Binder replacements against a DUF6972 domain

The target is a DUF6972 domain-containing protein from Cyanophyceae.

Target sequence: MQRLLQREGFVHVFNDEATMLRVAQAIIENGEFTGIIRNNERYGLYFASAIGYRIDINGSQIPLHYGEIKVTGDKYHVIPRTRPSQ

Starting minibinder sequence: MSFEERKKEYKEKLKKLLEELEKKDPEQAAKYKAIGENMIANMEESEESLRRFRHFVRLMGVMVSLLQ

The two are predicted to dock like this:
């Protein structure tokens, strides 16, 4: 099963595990620190090709071109997005 | 803890993570080891520099976890 729905009624999924790993590597090497919100530190990078899709409640799919790693306490999350989180 | 003690703690954690990464992908481990060494060599004595290094170490944890 794909990732669980976010509380806003849509999900963000990577194309596949290999893409997620490549995105994480690129962010580690070249990513931009975009700030701290609520102890959530963010690093990210834009990609020329879609790295994943956002699937909304209506089944529509929007290509995602921004990869982000969020650091919260001792946890890390790799997330495809349209742009840096706020 | 002092700056030097915290720096040493993160360096030791990075070493363990790179050893784990090497078991899964030696070429990637060598690459990230080089990146980590460069960060250490250019590190200023500041909270910002320690935070950046800590995040690199934590991101290495993500990499090791994702390469299963």
């Amino acid at each position: 099963m794909q990732r669980l729905l976010q509380r806003e009624g849509f999900v963000h999924v990577f194309n596949d595990e290999a893409t997620m790993l490549r995105v994480a590597q690129a962010i580690i090497e070249n990513g931009e620190f975009t700030g701290i919100i609520r102890n959530n530190e963010r690093y990210g990078l834009y990609f020329a090709s879609a790295i994943g899709y956002r699937i909304d409640i209506n089944g529509s799919q929007i290509p995602l071109h921004y990869g982000e790693i969020k650091v919260t306490g001792d946890k890390y999350h790799v997330i495809p997005r349209t742009r840096p989180s706020q | 803890m002092s700056f030097e003690e915290r720096k040493k703690e993160y360096k030791e954690k990075l070493k363990k993570l790179l050893e784990e990464l090497e078991k899964k992908d030696p070429e990637q481990a060598a690459k990230y080891k080089a990146i980590g060494e460069n960060m250490i060599a250019n590190m200023e004595e500041s909270e910002e520099s320690l935070r950046r290094f800590r995040h690199f170490v934590r991101l290495m944890g993500v990499m090791v976890s994702l390469l299963q």

All structures and binding outcomes here are computed predictions, not measurements.

Should we expect p.Gln28Ile, in the binder's second helix, to boost binding over the starting design? Yes, a boost is predicted, and this design becomes the baseline for comparison. Glutamine and isoleucine both merely graze target Gln25, so the contacts do not explain the gain.

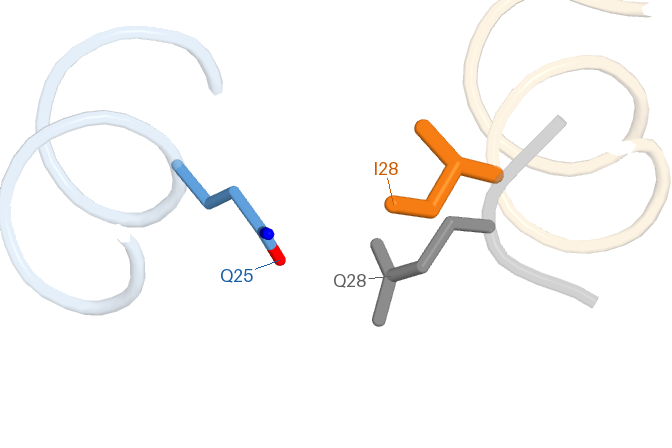
The p.Gln28Ile replacement near target Gln25, with the old side chain gray, the new one orange and the target blue. Throughout, dashed lines are the polar contacts of just the one model drawn; the description keeps to bonds found in a majority of the models.

Does p.Leu66Phe, in the binder's third helix, make the association less stable? Yes, far less stable in the prediction. Leucine rests against target Met20, Leu21 and Tyr76, whereas the phenylalanine design has no reliable placement. A rigid ring may be too bulky for this hydrophobic patch.

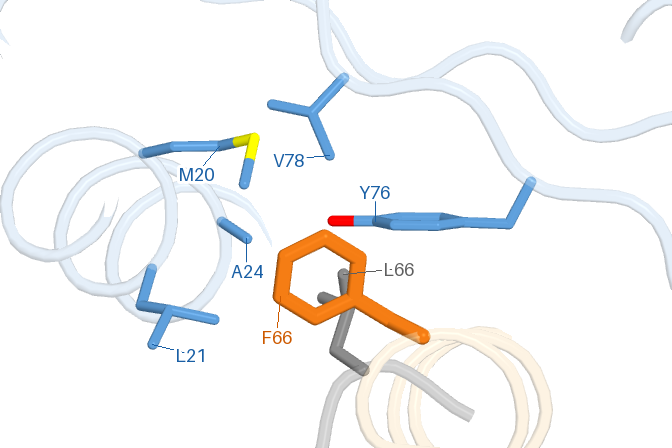
The p.Leu66Phe replacement with target Met20, Leu21, Ala24, Tyr76 and Val78.

Would p.Arg54Ala + p.Leu59Tyr + p.Val62Lys outcompete the baseline for the target? No, it is predicted to lose badly. On the baseline's third helix, Arg54 forms a salt bridge with target Glu41, Leu59 meets target Ile28, Tyr43 and Ile69, and Val62 meets target Tyr76. No credible complex emerges after the change. Removing a charge pair and putting polar groups on a greasy surface could both hurt, but the effects cannot be separated.

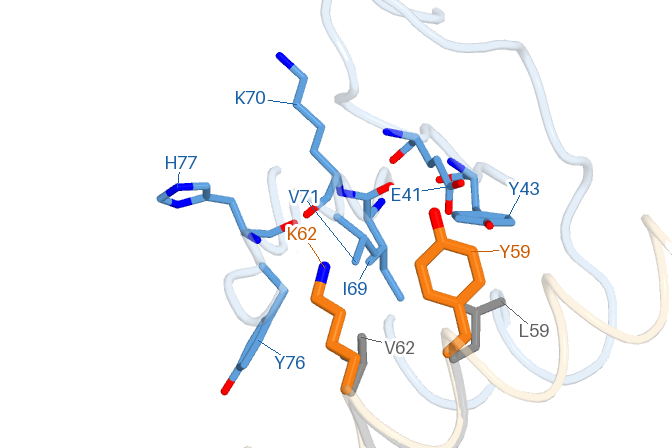
The p.Leu59Tyr and p.Val62Lys replacements laid onto the baseline pose, near target Tyr43, Ile69, Val71 and Tyr76.

Is p.Ser65Lys, in the third helix, likely to boost binding? Yes, a boost is expected, and the baseline adopts it. Serine lies against target Tyr76. Lysine keeps that contact and adds a hydrogen bond to the backbone of target Asp74, suggesting that its length brings a positive group within reach of this acidic loop residue.

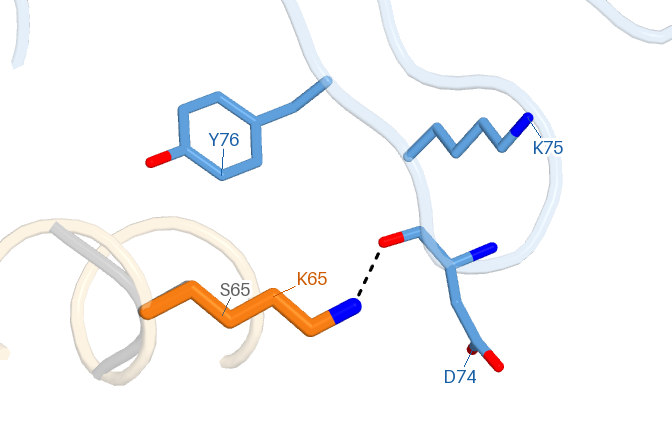
The p.Ser65Lys replacement with target Asp74, Lys75 and Tyr76.

Does p.Lys31Gln, in the second helix, destabilize the association? Yes, a steep loss of stability is predicted. Lysine forms a salt bridge with target Glu29, which neutral glutamine cannot do, and the model finds no convincing arrangement without it. The charge probably matters.

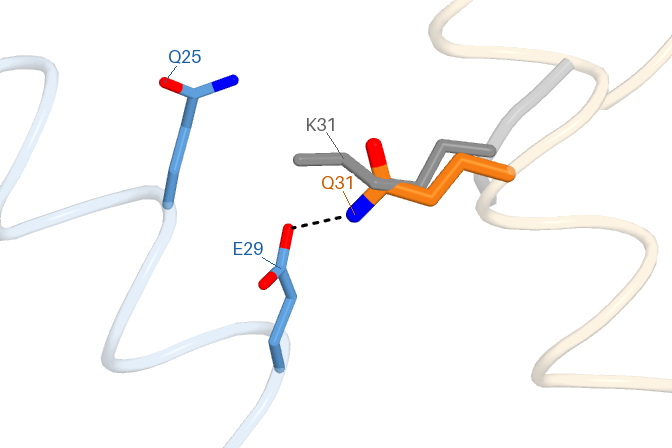
The p.Lys31Gln replacement with target Gln25 and Glu29.

Would p.Met63Lys, in the third helix, outcompete the baseline? No, it is expected to fall far behind. Methionine nestles against target Gln25 and Ile28, while the lysine design fails to dock convincingly. The side chains are similar in length, so the likely cost is a charge beside the target's nonpolar isoleucine.

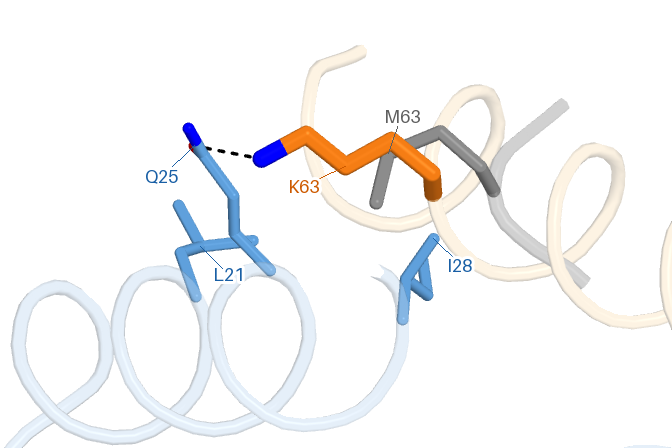
The p.Met63Lys replacement with target Leu21, Gln25 and Ile28.

Should we expect p.Arg58Val, in the third helix, to boost binding? Yes, a large boost is predicted, and it joins the baseline. Arginine pairs with target Glu41 and hydrogen bonds to the backbone of target Gly73, whereas valine sits against target Val71. Elsewhere, binder Lys31 gains a hydrogen bond to target Gln25 and binder Phe56 meets target Ile28, although binder His55 loses its hydrogen bond to target Tyr43. A compact hydrophobic group may seat the helix better than a flexible charged one.

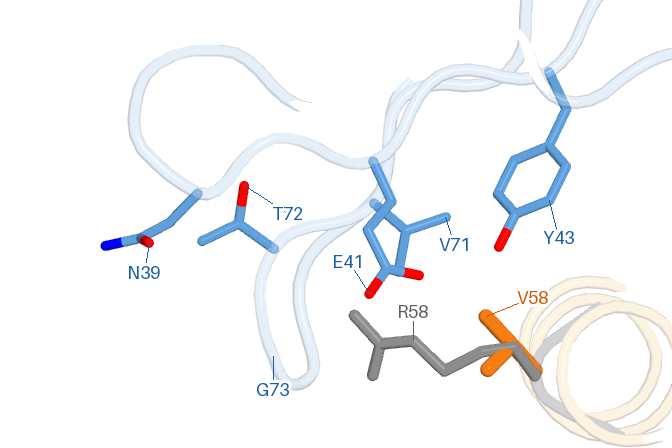
The p.Arg58Val replacement with target Glu41, Tyr43, Val71 and Gly73.

Does p.Lys31Asn make the association less stable? Yes, the computed stability drops sharply. Lysine offers a salt bridge to target Glu29 and a hydrogen bond to target Gln25. Short, neutral asparagine only hydrogen bonds to that glutamate, which is apparently a poor substitute for a charge pair.

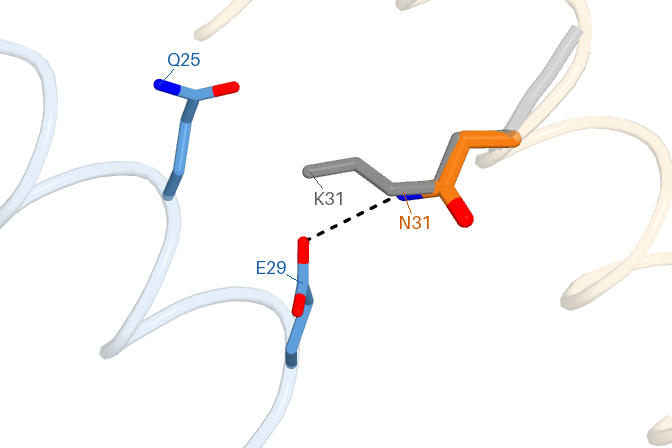
The p.Lys31Asn replacement with target Gln25 and Glu29.

Would p.Ile28Ala + p.Arg51Thr + p.Leu66Ile outcompete the baseline? No, a heavy loss is predicted. Alanine gives up the faint touch on target Gln25, and third-helix position 51 has no lasting contact before or after. At binder position 66, isoleucine keeps target Tyr76 but loses Met20 and Val78. The links from binder Lys31 to target Gln25 and binder Phe56 to target Ile28 also vanish. No single replacement can be blamed.

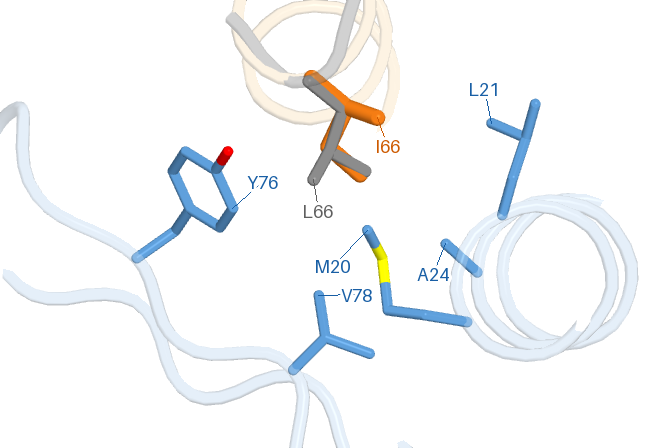
The p.Leu66Ile replacement with target Met20, Leu21, Tyr76 and Val78.

Is p.Val62Ala likely to boost binding? No, expect a large decline. Valine spans target Ile69 and Tyr76, but alanine reaches only the tyrosine, and binder Leu66 loses touch with target Val78. The smaller side chain probably leaves a gap in the hydrophobic packing.

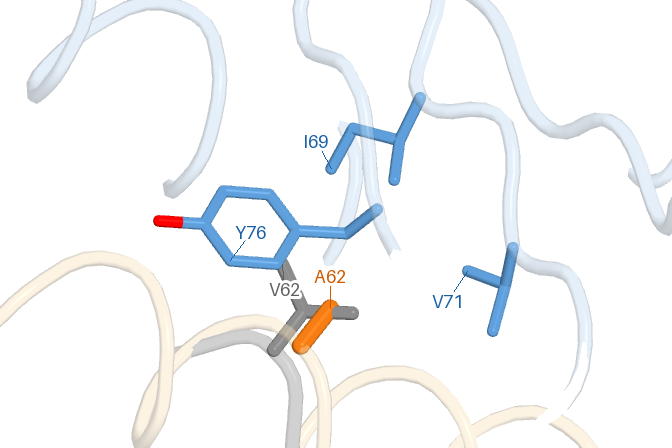
The p.Val62Ala replacement with target Ile69, Val71 and Tyr76.

Does p.Arg54Ile destabilize the association? Yes, greatly, according to the model. Arginine's salt bridge to target Glu41 disappears, and isoleucine finds no steady partner. Binder Leu66 picks up target Leu21, but binder Lys31 loses its hydrogen bond to target Gln25. With binder Arg58 already gone, the remaining charge pair with that glutamate may be hard to spare.

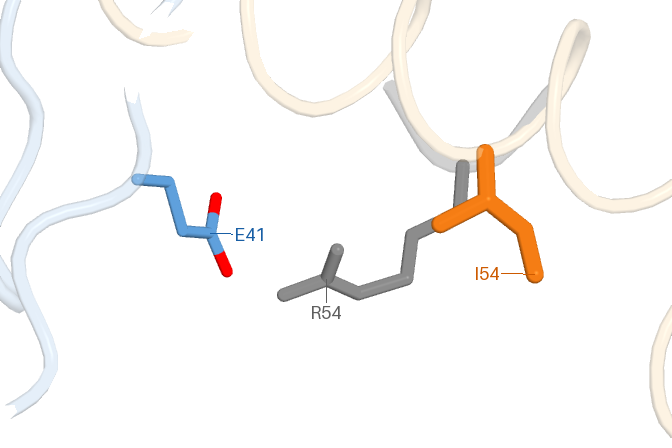
The p.Arg54Ile replacement with target Glu41.

Would p.Lys31Phe outcompete the baseline? No, it is predicted to trail by a wide margin, with no trustworthy bound structure. Phenylalanine can supply neither lysine's salt bridge to target Glu29 nor its hydrogen bond to target Gln25. As with glutamine and asparagine, the missing charge is the likely cause.

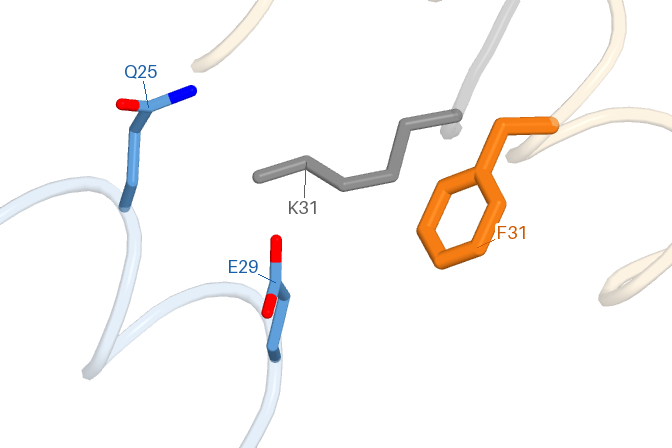
The p.Lys31Phe replacement with target Gln25 and Glu29.

Should we expect p.Val58Tyr + p.Met60Trp + p.Val62Ile to boost binding? No, a severe decline is predicted. Along the third helix, Val58 meets target Val71, Met60 meets target Ile28, and Val62 meets target Ile69 and Tyr76. Enlarging them together leaves the placement uncertain. Crowding is plausible, though its source is unresolved.

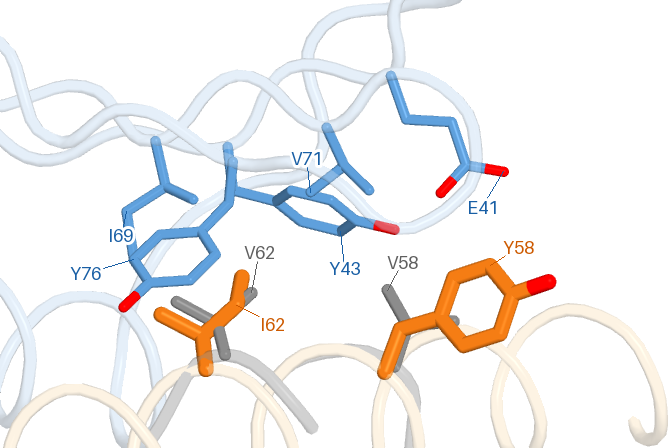
The p.Val62Ile and p.Val58Tyr replacements with target Tyr43, Ile69, Val71 and Tyr76.

Does p.Lys65Arg make the association less stable? No, predicted stability is about the same, and the baseline keeps lysine. Both residues touch target Tyr76 and hydrogen bond to the backbone of target Asp74. Lysine's salt bridge to that aspartate, present in the current baseline, gives way to packing by arginine. Either long, positive side chain seems to serve.

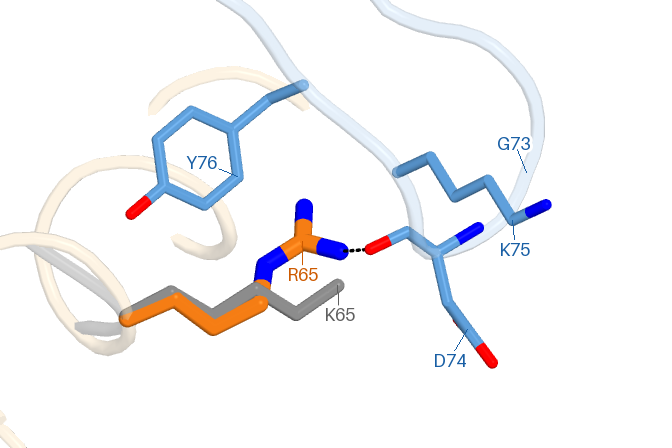
The p.Lys65Arg replacement with target Asp74 and Tyr76.

Would p.His55Ile, in the third helix, outcompete the baseline? No, it is expected to lose badly. Histidine lies against target Phe33 and Tyr43, while the isoleucine design cannot be placed with confidence. A flat ring may fit these aromatic strand residues better than a branched chain.

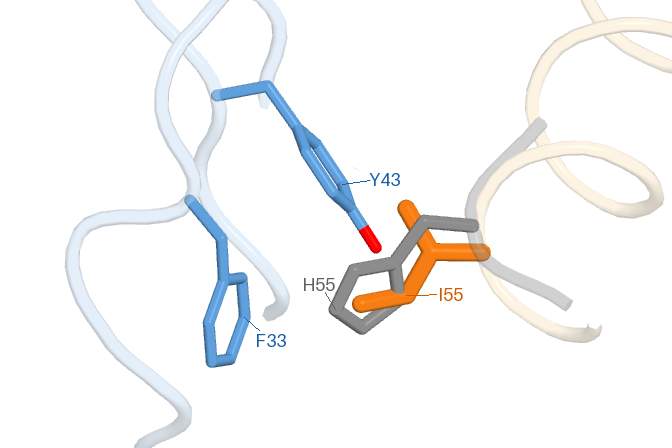
The p.His55Ile replacement with target Phe33 and Tyr43.

Is p.Leu59Phe + p.Lys65Thr + p.Leu66Ile likely to boost binding? No, expect a steep decline, with no dependable model of the complex. The replacements alter the binder's hydrophobic contacts around target Ile69 and Met20 and remove the charge facing target Asp74. Added bulk or shortened reach could be responsible, but neither is isolated here.

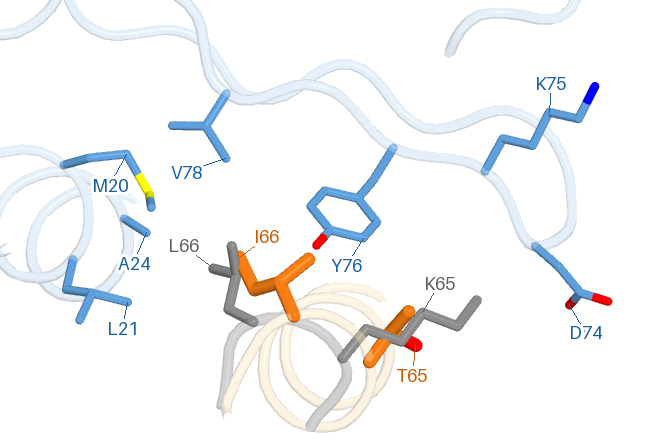
The p.Leu66Ile and p.Lys65Thr replacements laid onto the baseline pose, near target Met20, Asp74, Tyr76 and Val78.

Does p.Tyr32Leu, in the second helix, destabilize the association? Yes, a large loss of stability is predicted. Leucine still touches target Ile28 and Glu29 but lacks tyrosine's hydrogen bond to the glutamate. Binder Ile28, Ile35 and Leu63's predecessor position gain contacts elsewhere, yet binder Lys31 lets go of target Gln25 and binder Met60 of target Ile28. Losing the broad ring may shift how the helix sits.

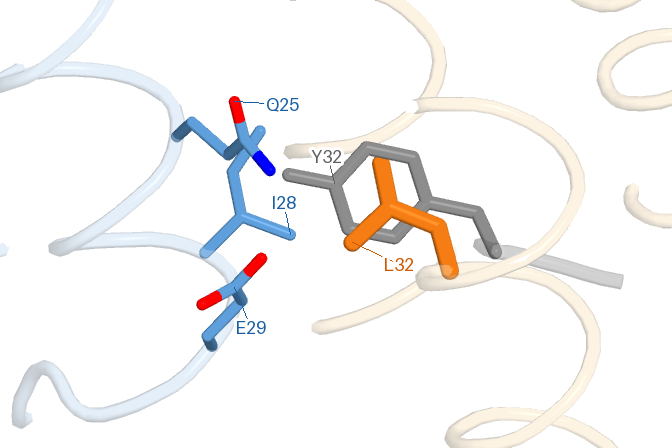
The p.Tyr32Leu replacement with target Gln25, Ile28 and Glu29.

Would p.Tyr32Phe + p.Met63Leu + p.Leu66Ile outcompete the baseline? Yes, it is predicted to win, and all three are kept. Phenylalanine loses the hydrogen bond to target Glu29 but covers target Gln25, Ile28 and Glu29, suggesting that the ring matters more than the hydroxyl. Binder Leu63 retains target Ile28 but not Gln25, and binder Ile66 retains target Met20 and Tyr76 but not Val78. Binder Ile28 now settles on target Gln25 and binder Leu67 on target Leu21, while binder Met60 leaves target Ile28. The credit belongs to the combination, especially as p.Leu66Ile also appears in poorer designs.

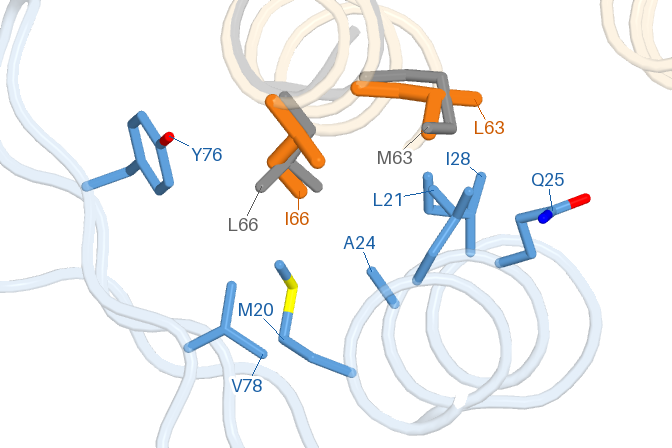
The p.Leu66Ile and p.Met63Leu replacements with target Met20, Leu21, Gln25, Ile28 and Tyr76.

Should we expect p.Leu59Phe alone to boost binding? No, a large decline is predicted. Leucine fits among target Ile28, Tyr43 and Ile69, while phenylalanine yields no reliable docking. Every design with an aromatic ring here fares badly, which suggests a tight space.

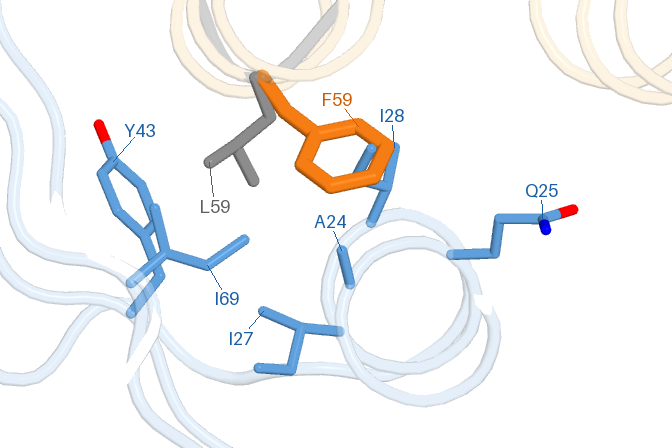
The p.Leu59Phe replacement laid onto the baseline pose, near target Ile28, Tyr43 and Ile69.

The best design overall carries p.Gln28Ile + p.Tyr32Phe + p.Arg58Val + p.Met63Leu + p.Ser65Lys + p.Leu66Ile. Its interface is confidently modelled, and it is predicted to bind far better than the starting design.

Final sequence: MSFEERKKEYKEKLKKLLEELEKKDPEIAAKFKAIGENMIANMEESEESLRRFRHFVVLMGVLVKILQ

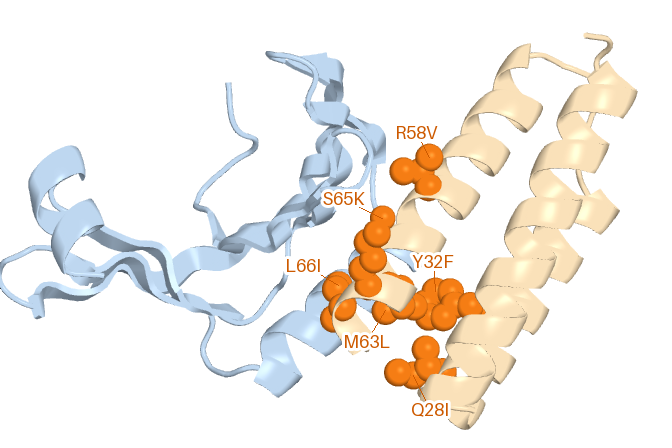
The final complex, with the target pale blue, the binder pale orange and the side chains that differ from the start as orange spheres.

For this target, the predictions favor a third helix with moderately sized hydrophobic side chains: binder Val58 against target Val71, Leu59 among target Ile28, Tyr43 and Ile69, Val62 against target Ile69 and Tyr76, Leu63 against target Ile28, and Ile66 against target Met20 and Tyr76. They favor rings at binder position 32, over the target's helix, and at position 55, against target Phe33 and Tyr43, along with isoleucine over glutamine at binder position 28. Long, positive side chains complete the interface: Lys31 for target Glu29, Arg54 for target Glu41, and lysine or arginine at 65 for target Asp74.

On the binder, the predictions argue against removing the charge at 31 or 54, swapping the rings at 32 or 55 for branched chains, putting aromatic bulk at 59 or 66, shrinking 62, and placing long charged side chains at 58 or 63.